User: The target is competence protein ComFB from Bacillota: MVVNYMEEIVENYLNNVLKTDKTYADTCKCSSCMDDMMAKALNNLKPYYITTKKGEIFAEYSSLETQHQAEVITEVIKAIEFVTKNKKHQ

The starting binder is this nanobody: QVQLVETGGGLVQPGGSLRLSCTASGFSSINVIQTWYRQAPGKQRELVAVIGPKGSGTNYTDSVRGRFTISRDNTKNMVYLQMNSLKPEDTAVYYCNVFMDISWGQGTQVTVSS

Predicted complex (target, then binder):
Amino acid sequence: MVVNYMEEIVENYLNNVLKTDKTYADTCKCSSCMDDMMAKALNNLKPYYITTKKGEIFAEYSSLETQHQAEVITEVIKAIEFVTKNKKHQ
Amino acid sequence: QVQLVETGGGLVQPGGSLRLSCTASGFSSINVIQTWYRQAPGKQRELVAVIGPKGSGTNYTDSVRGRFTISRDNTKNMVYLQMNSLKPEDTAVYYCNVFMDISWGQGTQVTVSS
Repeated sequence: MVVNYMEEIVENYLNNVLKTDKTYADTCKCSSCMDDMMAKALNNLKPYYITTKKGEIFAEYSSLETQHQAEVITEVIKAIEFVTKNKKHQ
Repeated sequence: QVQLVETGGGLVQPGGSLRLSCTASGFSSINVIQTWYRQAPGKQRELVAVIGPKGSGTNYTDSVRGRFTISRDNTKNMVYLQMNSLKPEDTAVYYCNVFMDISWGQGTQVTVSS
């Protein structure tokens, strides 16, 4: 099955940042705002399509994730900032 | 106890340069992602630059791309922000942080004015 691994990476970073970083304690975490943050970040990142096989996880995916970390974190934080500045509810 | 101390701020004329330093204690910075943020008076704190583990990969917000450079010296456990071609719009308190860390230092003031 072909999946965009960038969706999993972004979701993990976004959830961890919003859960643990006091900077974002006042950030709305409703499903609509979370979806907006996911969409904003993903639209500014190139997809990273992978295949899943026989329950094996390819070790090189971990290495490729490391190569993209600064880019992904940049877009996740920018997405939080964008949605916070432009939120549509109280 | 993890602490980050920002230094190197000051008053500089437009077009000038400054190098900010982030000194880390209580952890090794080589395996973490470090960030610079800034906050101008009356504005929300914004991301400036990101450096990945072991000095791999860097990225910048668009307003500073091409003018600022983030770097790491692993032997000194320090992260730097080289700021060139400074503009009045760069006036802010600058903070370094470890990504996912909940601690903020006092920051270092950068003022760009004639």

Advisor: Every structure and effect described here is a computed prediction, with no laboratory measurement behind it.

User: The first trial swaps binder valine 50 to tryptophan, numbering sequentially along the chain. In CDR2, Val50 rests against target Ala70 and Ile73. Does the swap reduce predicted affinity?

Advisor: Yes, predicted affinity drops sharply, and the binder can no longer be placed reliably. Valine fits close to a target helix, where there is probably too little room for tryptophan's double ring. The starting sequence remains the working design.

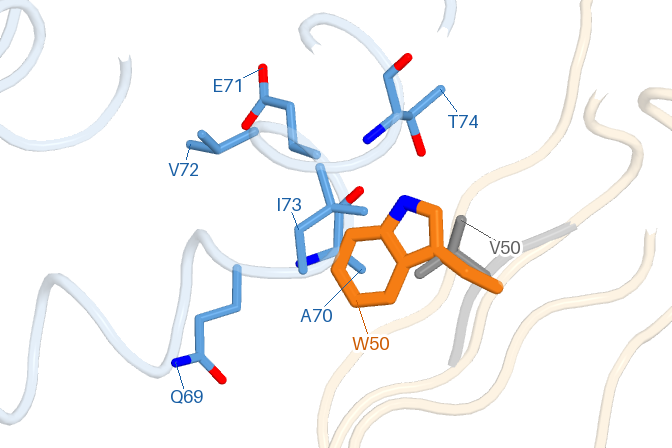
Valine 50 to tryptophan is overlaid on the earlier pose, with the old side chain gray, the new one orange, and target residues including Ala70 and Ile73 blue. In every panel, a dashed line is a polar contact in that particular model; some don't hold up in repeat predictions, and the text doesn't count them.

User: In CDR1, binder Ile33 touches target Gln69 and Ile73. Does swapping isoleucine 33 to aspartate leave binding unchanged?

Advisor: No, modelled binding goes far down, with no dependable arrangement of the complex. Burying a charge against the target's nonpolar Ile73 is likely costly.

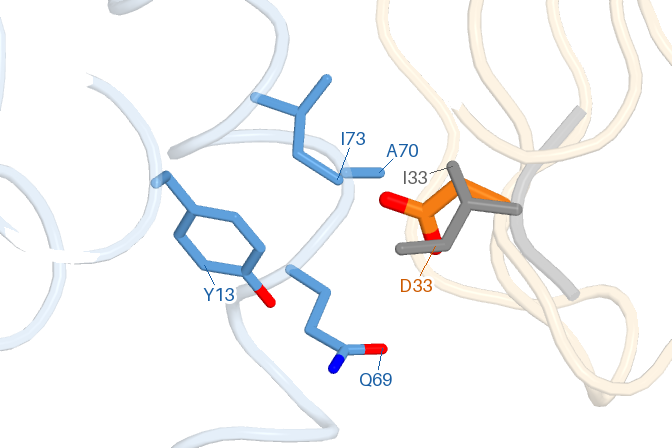
Isoleucine 33 to aspartate is overlaid on the earlier pose near target Gln69 and Ile73.

User: Binder Asp101, in CDR3, only grazes target Asp21. Explain what aspartate 101 to glutamate does.

Advisor: It leaves predicted binding about the same. Glutamate keeps the charge and makes no lasting target contact, so its extra length seems to matter little. The working design keeps Asp101.

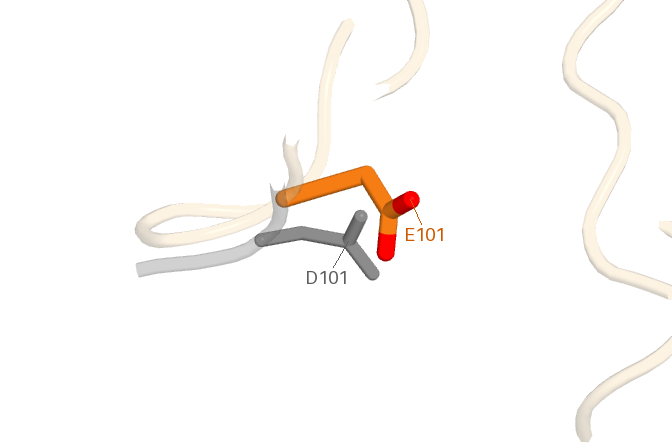
Aspartate 101 to glutamate is shown, with no target residue close enough to draw.

User: Would isoleucine 33 to leucine, at the binder's contact with target Gln69 and Ile73, be a step backward?

Advisor: Yes, computed binding worsens greatly, and the binder's placement becomes uncertain. Leucine has the same size but branches differently, which suggests that shape matters here as well as nonpolar character.

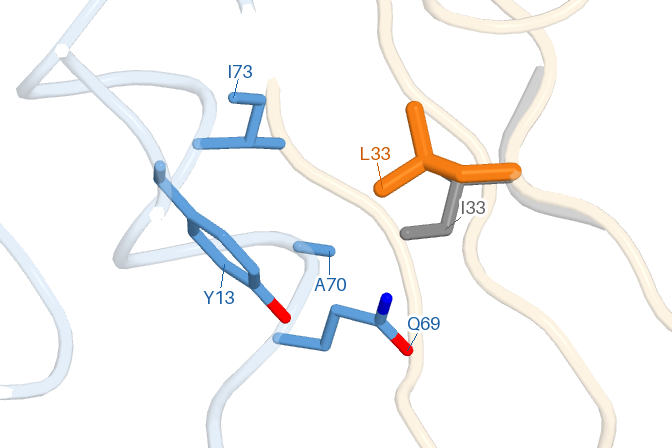
Isoleucine 33 to leucine appears beside target Tyr13, Gln69 and Ile73.

User: Binder Phe99, in CDR3, nestles among target Tyr13, Val17, Ile73 and Ile77. What happens with phenylalanine 99 to asparagine?

Advisor: Binding is predicted to go down, and no trustworthy pose emerges. The ring bridges nonpolar residues from two target helices, a patch that small, polar asparagine probably cannot cover.

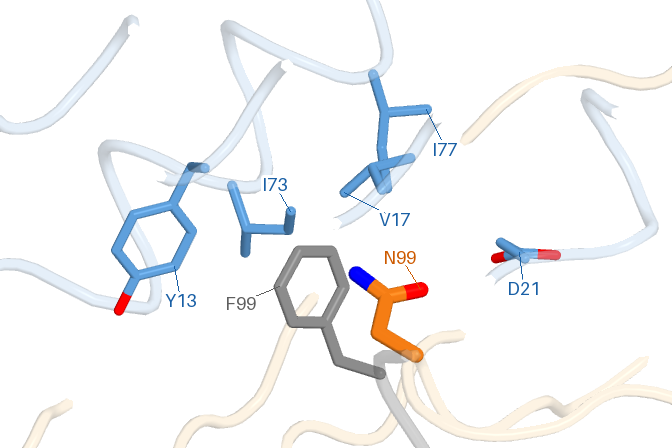
Phenylalanine 99 to asparagine is shown among target Tyr13, Val17, Ile73 and Ile77.

User: This trial pairs isoleucine 33 to valine with glycine 57 to glutamine. Binder Ile33 meets target Gln69 and Ile73, while Gly57 in CDR2 brushes target Ala70. Does the pair reduce affinity?

Advisor: Yes, expected affinity falls steeply, leaving no reliable contacts to read. Valine may reach the helix less well, or glutamine may strain the loop, but the effects cannot be separated.

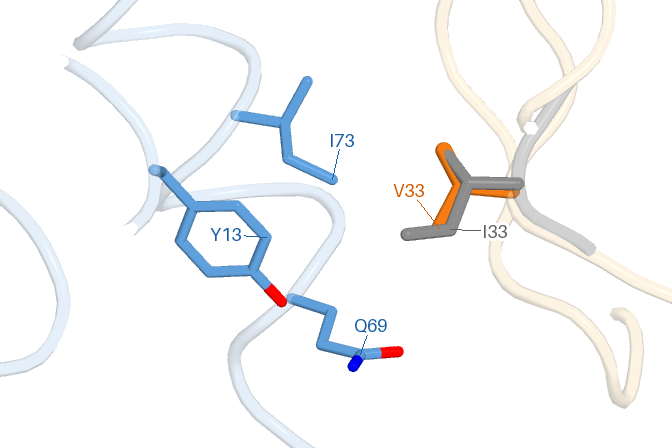
Isoleucine 33 to valine is overlaid on the earlier pose near target Tyr13, Gln69 and Ile73.

User: Does binder phenylalanine 99 to tyrosine, in the patch formed by target Tyr13, Val17, Ile73 and Ile77, leave binding unchanged?

Advisor: No, predicted binding goes down, and the pose is uncertain. Tyrosine adds only a hydroxyl. Together with the asparagine result, this suggests the patch is a poor home for polar groups.

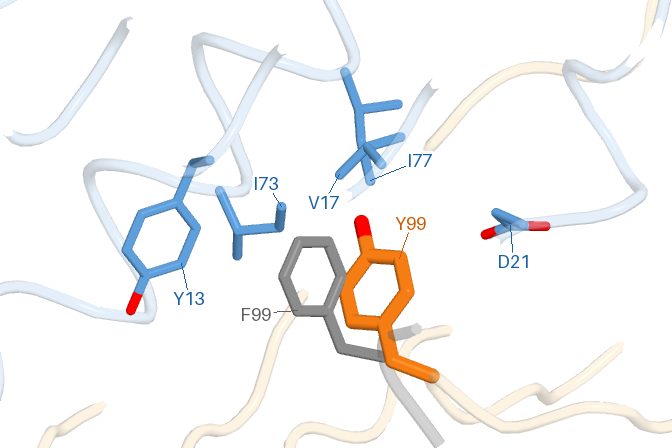
Phenylalanine 99 to tyrosine appears with target Tyr13, Val17, Ile73 and Ile77.

User: Binder Ser56 in CDR2 skims target Thr66, and Met100 in CDR3 lies against target Asn16 and Val17. Explain what serine 56 to glycine with methionine 100 to leucine does.

Advisor: The pair enhances predicted binding. Gly56 forms a backbone-to-backbone hydrogen bond with target Ala70, and Leu100 keeps methionine's partners. Glycine may let the loop approach the helix, and leucine may lose less flexibility on binding, though neither can take sole credit. Both enter the working design.

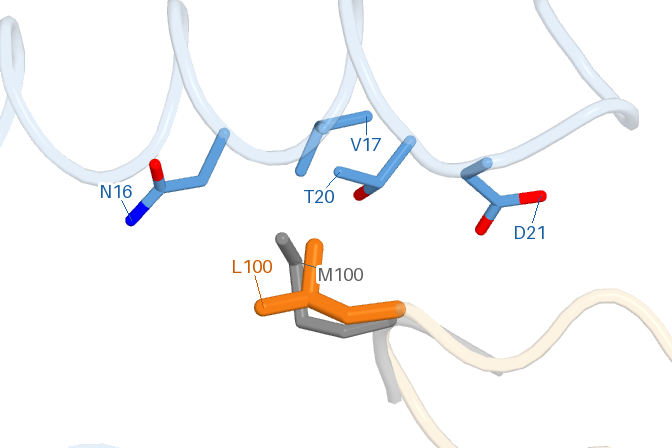
Methionine 100 to leucine is shown beside target Asn16 and Val17.

User: Binder Val50 now touches target Ala70, Ile73 and Thr74, and Leu100 touches target Asn16 and Val17. Would valine 50 to proline with leucine 100 to methionine be a step backward?

Advisor: Yes, modelled binding worsens severely, with no convincing placement. The starting binder accommodates methionine, so suspicion falls on proline, which lacks a backbone hydrogen bond donor and could distort the strand. This trial does not isolate it, however.

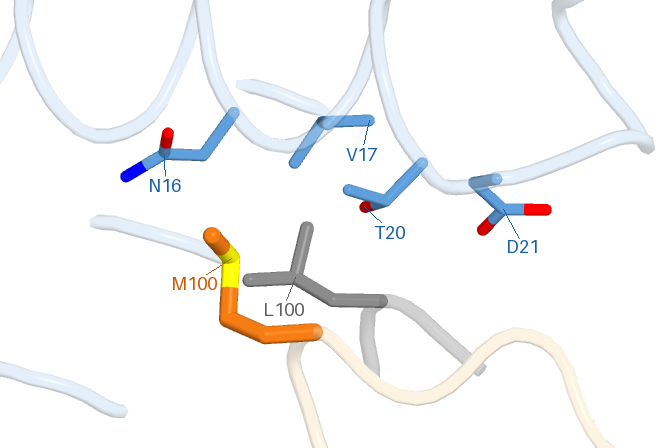
Leucine 100 to methionine appears near target Asn16, Val17, Thr20 and Asp21.

User: What happens with binder leucine 100 to phenylalanine, at that same contact with target Asn16 and Val17?

Advisor: Computed binding goes down. Phe100 keeps both contacts and adds a backbone hydrogen bond to target Asp21, but binder Phe99 loses target Tyr13. The bulkier ring may nudge its neighbor out of position. Leu100 stays.

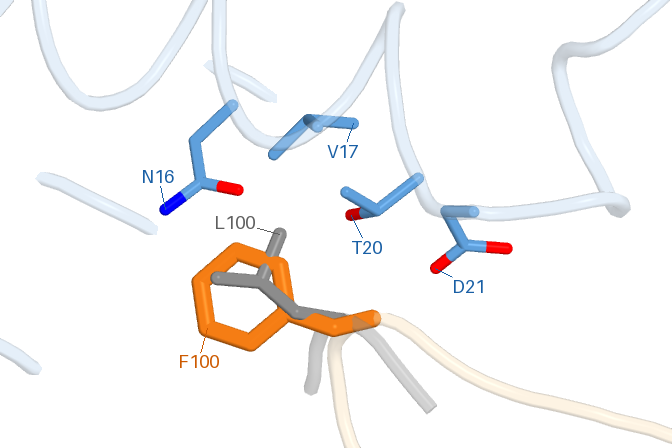
Leucine 100 to phenylalanine is shown with target Asn16, Val17 and Asp21.

User: In the working design, Asp101 has no consistent target contact. Does aspartate 101 to glycine reduce affinity?

Advisor: Yes, predicted affinity decreases. Gly101 grazes target Asp21, and the backbone of binder Leu100 hydrogen bonds to that residue. Binder Pro53 leaves target Gln69, while binder Arg65 moves away from the like-charged target Lys78. These mixed changes do not explain the decline, though glycine may loosen CDR3.

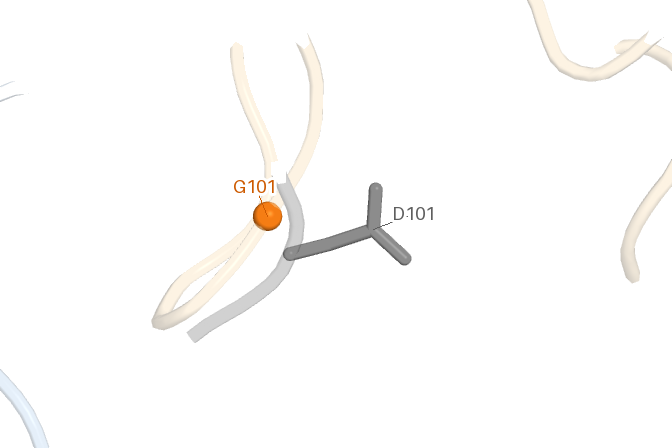
Aspartate 101 to glycine is shown, with no target residue near enough to include.

User: Binder Ile33 now rests on target Ile73 alone. Does isoleucine 33 to tryptophan leave binding unchanged?

Advisor: No, predicted binding goes up. Trp33 spreads across target Thr66, Gln69, Ala70 and Ile73. New hydrogen bonds join binder Gln44 to the backbone of target Glu81, the binder's Thr58 backbone to target Gln67, and binder Asn59 to target Thr74. In exchange, binder Val50 and Pro53 lose target Ile73 and Gln69 respectively, and Gly56 loses its bond to target Ala70.

The broad ring probably covers a stretch of helix that the smaller side chains cannot span. Trp33 joins the working design.

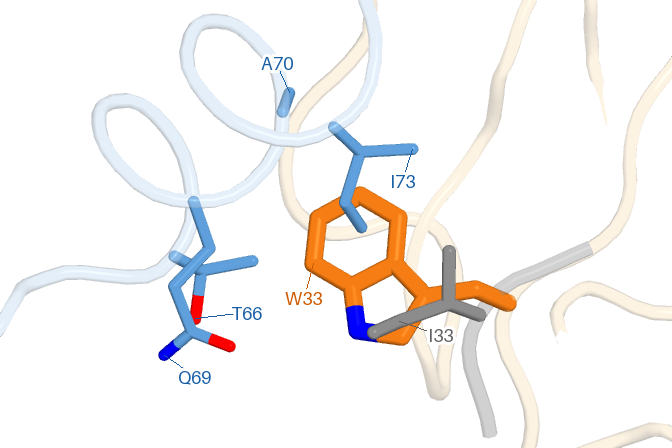
Isoleucine 33 to tryptophan appears against target Thr66, Gln69, Ala70 and Ile73.

User: Binder Ile102, in CDR3, leans on Asp21 and Lys22 in a target loop. Explain what isoleucine 102 to serine does.

Advisor: It enhances modelled binding. Ser102 hydrogen bonds to target Asp21, and binder Gln44 gains contact with target Thr84. A small hydroxyl-bearing side chain likely suits this charged loop better than a hydrocarbon does. Ser102 is carried forward.

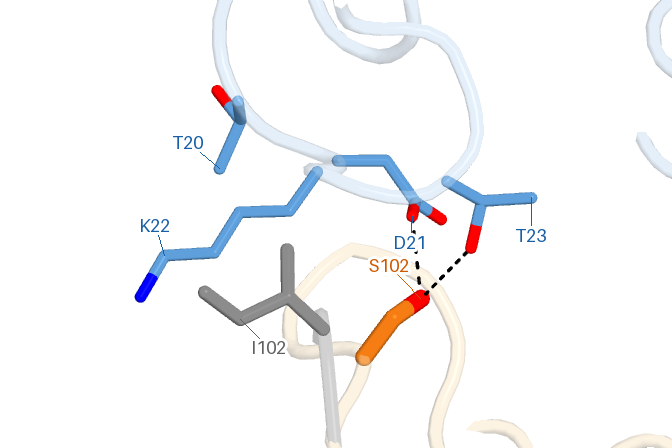
Isoleucine 102 to serine is shown beside target Asp21, Lys22 and Thr23.

User: Binder Gly57 lightly brushes target Thr66, Gln67 and Ala70, while Asn97 in CDR3 has no stable target contact. Would glycine 57 to lysine with asparagine 97 to threonine be a step backward?

Advisor: Yes, binding is expected to worsen. Lys57 hydrogen bonds to the backbone of target Gln67, but binder Thr58 loses its own bond to that residue, and Trp33 loses target Thr66. Thr97 finds no steady partner. Lysine may displace its neighbors, although threonine could also contribute.

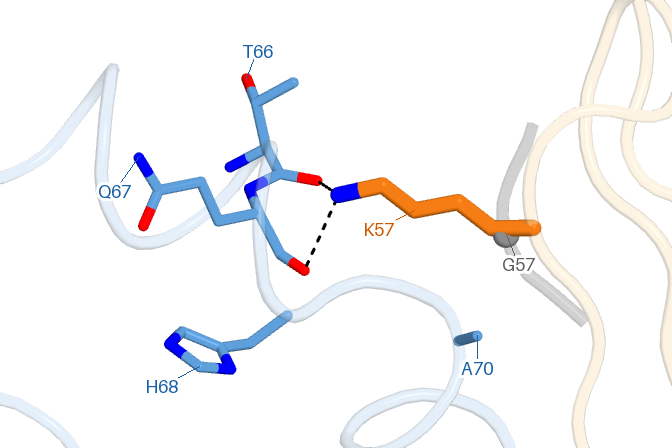
Glycine 57 to lysine appears near target Thr66, Gln67 and Ala70.

User: Binder Trp33 covers target Thr66, Gln69, Ala70 and Ile73, and Leu100 meets target Asn16 and Val17. What happens when tryptophan 33 to isoleucine is paired with leucine 100 to proline?

Advisor: Predicted binding goes down. Ile33 reaches only target Ile73, and Pro100 trades leucine's partners for target Asp21. Binder Val50 regains target Ile73 and Thr74, and Pro53 regains target Gln69, but binder Tyr37 loses its hydrogen bond to target Tyr24, and Gln44 lets go of target Glu81 and Thr84. Thinner coverage of both helices is a plausible cause, though each swap's share is unknown.

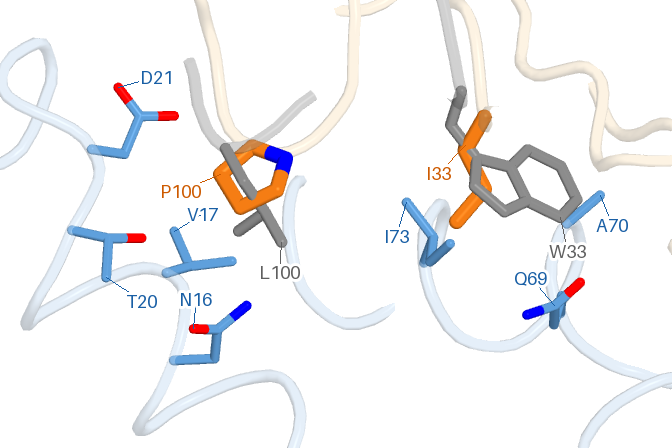
Tryptophan 33 to isoleucine and leucine 100 to proline are shown with target Asn16, Val17, Asp21 and Ile73.

User: Does binder glycine 57 to tyrosine, at the glancing contact with target Thr66, Gln67 and Ala70, reduce affinity?

Advisor: Yes, computed affinity decreases. Tyr57 only skims target Gln67 and Ala70. Binder Trp33 gains a hydrogen bond to target Gln69 but loses target Thr66, and the bond from binder Thr58 to target Gln67 disappears. The same losses accompany lysine, suggesting that a large side chain here disturbs the loop's fit.

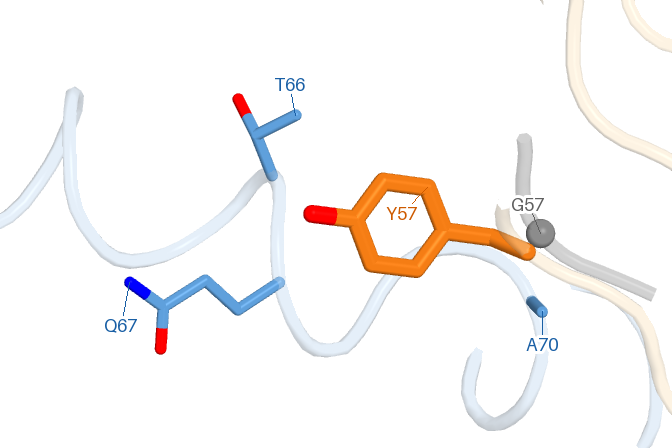
Glycine 57 to tyrosine appears beside target Thr66, Gln67 and Ala70.

User: Binder Val50 sits against target Ala70, and Leu100 against target Asn16 and Val17. Does valine 50 to asparagine with leucine 100 to glutamate leave binding unchanged?

Advisor: No, modelled binding plunges, and the complex has no clear arrangement. Both swaps put polar groups against nonpolar target side chains, where shedding water is probably costly. Either or both could be responsible.

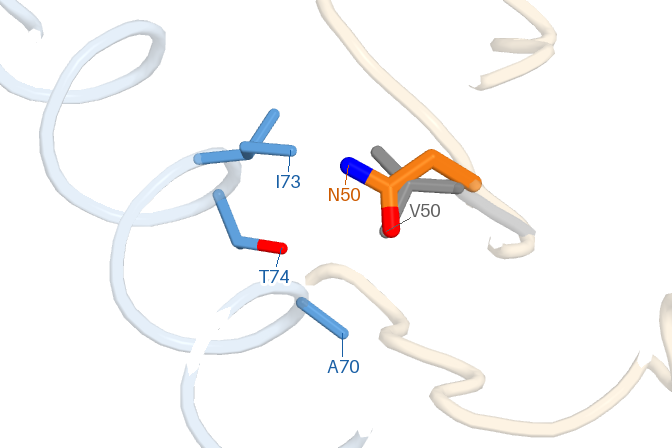
Valine 50 to asparagine is overlaid on the earlier pose near target Ala70, Ile73 and Thr74.

User: Binder Asn59, in CDR2, touches target Ala70 and Thr74 and hydrogen bonds to the latter, while binder Asn97 has no regular target partner. Explain what asparagine 59 to leucine with asparagine 97 to serine does.

Advisor: The pair greatly impairs predicted binding. Leu59 lies against target Ala70, Glu71 and Thr74 without the hydrogen bond, and binder Asp62 loses its salt bridge to target Lys78. Ser97 makes no lasting target contact. The missing polar links may explain the drop, though serine could also alter the shape of CDR3. Neither swap is kept.

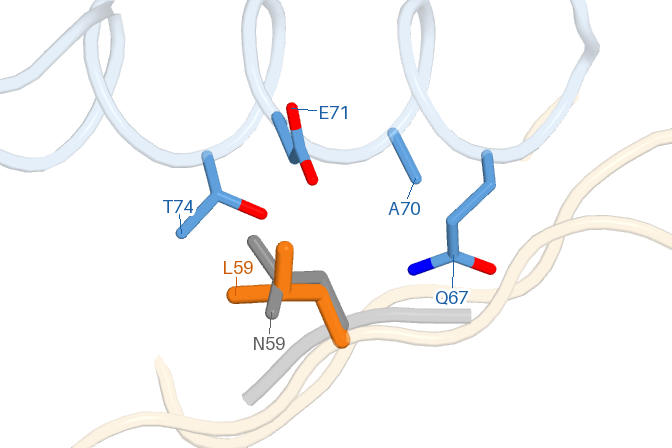
Asparagine 59 to leucine is shown against target Ala70, Glu71 and Thr74.

User: Which design comes out best overall?

Advisor: The working design with Trp33, Gly56, Leu100 and Ser102 is predicted to bind far better than the start, and its interface is modelled with confidence. Its sequence is: QVQLVETGGGLVQPGGSLRLSCTASGFSSINVWQTWYRQAPGKQRELVAVIGPKGGGTNYTDSVRGRFTISRDNTKNMVYLQMNSLKPEDTAVYYCNVFLDSSWGQGTQVTVSS

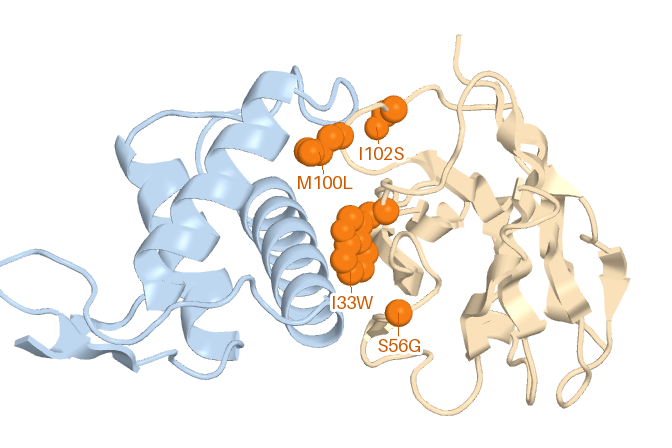
The whole final complex is shown with the target pale blue, the binder pale orange, and the side chains that differ from the start as orange spheres.

User: What does this target want from a binder?

Advisor: The predictions favor well-fitted nonpolar side chains over the target's helices. On the binder, that means a broad tryptophan at 33, a compact valine at 50, phenylalanine at 99 among target Tyr13, Val17, Ile73 and Ile77, and leucine at 100 beside target Asn16 and Val17. Framework Tyr37 and Leu47 also help cover target Ile77.

Around that core, they favor polar partners. Binder Ser102, Trp104 and Tyr37 hydrogen bond to the target loop at Asp21, Thr23 and Tyr24 respectively. Binder Thr58, Asn59 and Gln44 bond to target Gln67, Thr74 and Glu81, and binder Asp62 pairs with target Lys78. Glycines at binder positions 56 and 57 seem to suit the close approach of CDR2, and either acidic residue serves at 101.

The predictions argue against aspartate or leucine at 33, polar groups at 99, large rings at 50, 57 or 100, and glycine at 101. Proline or polar residues at 50 and 100, and leucine at 59, also look unfavorable, though that evidence comes only from paired swaps.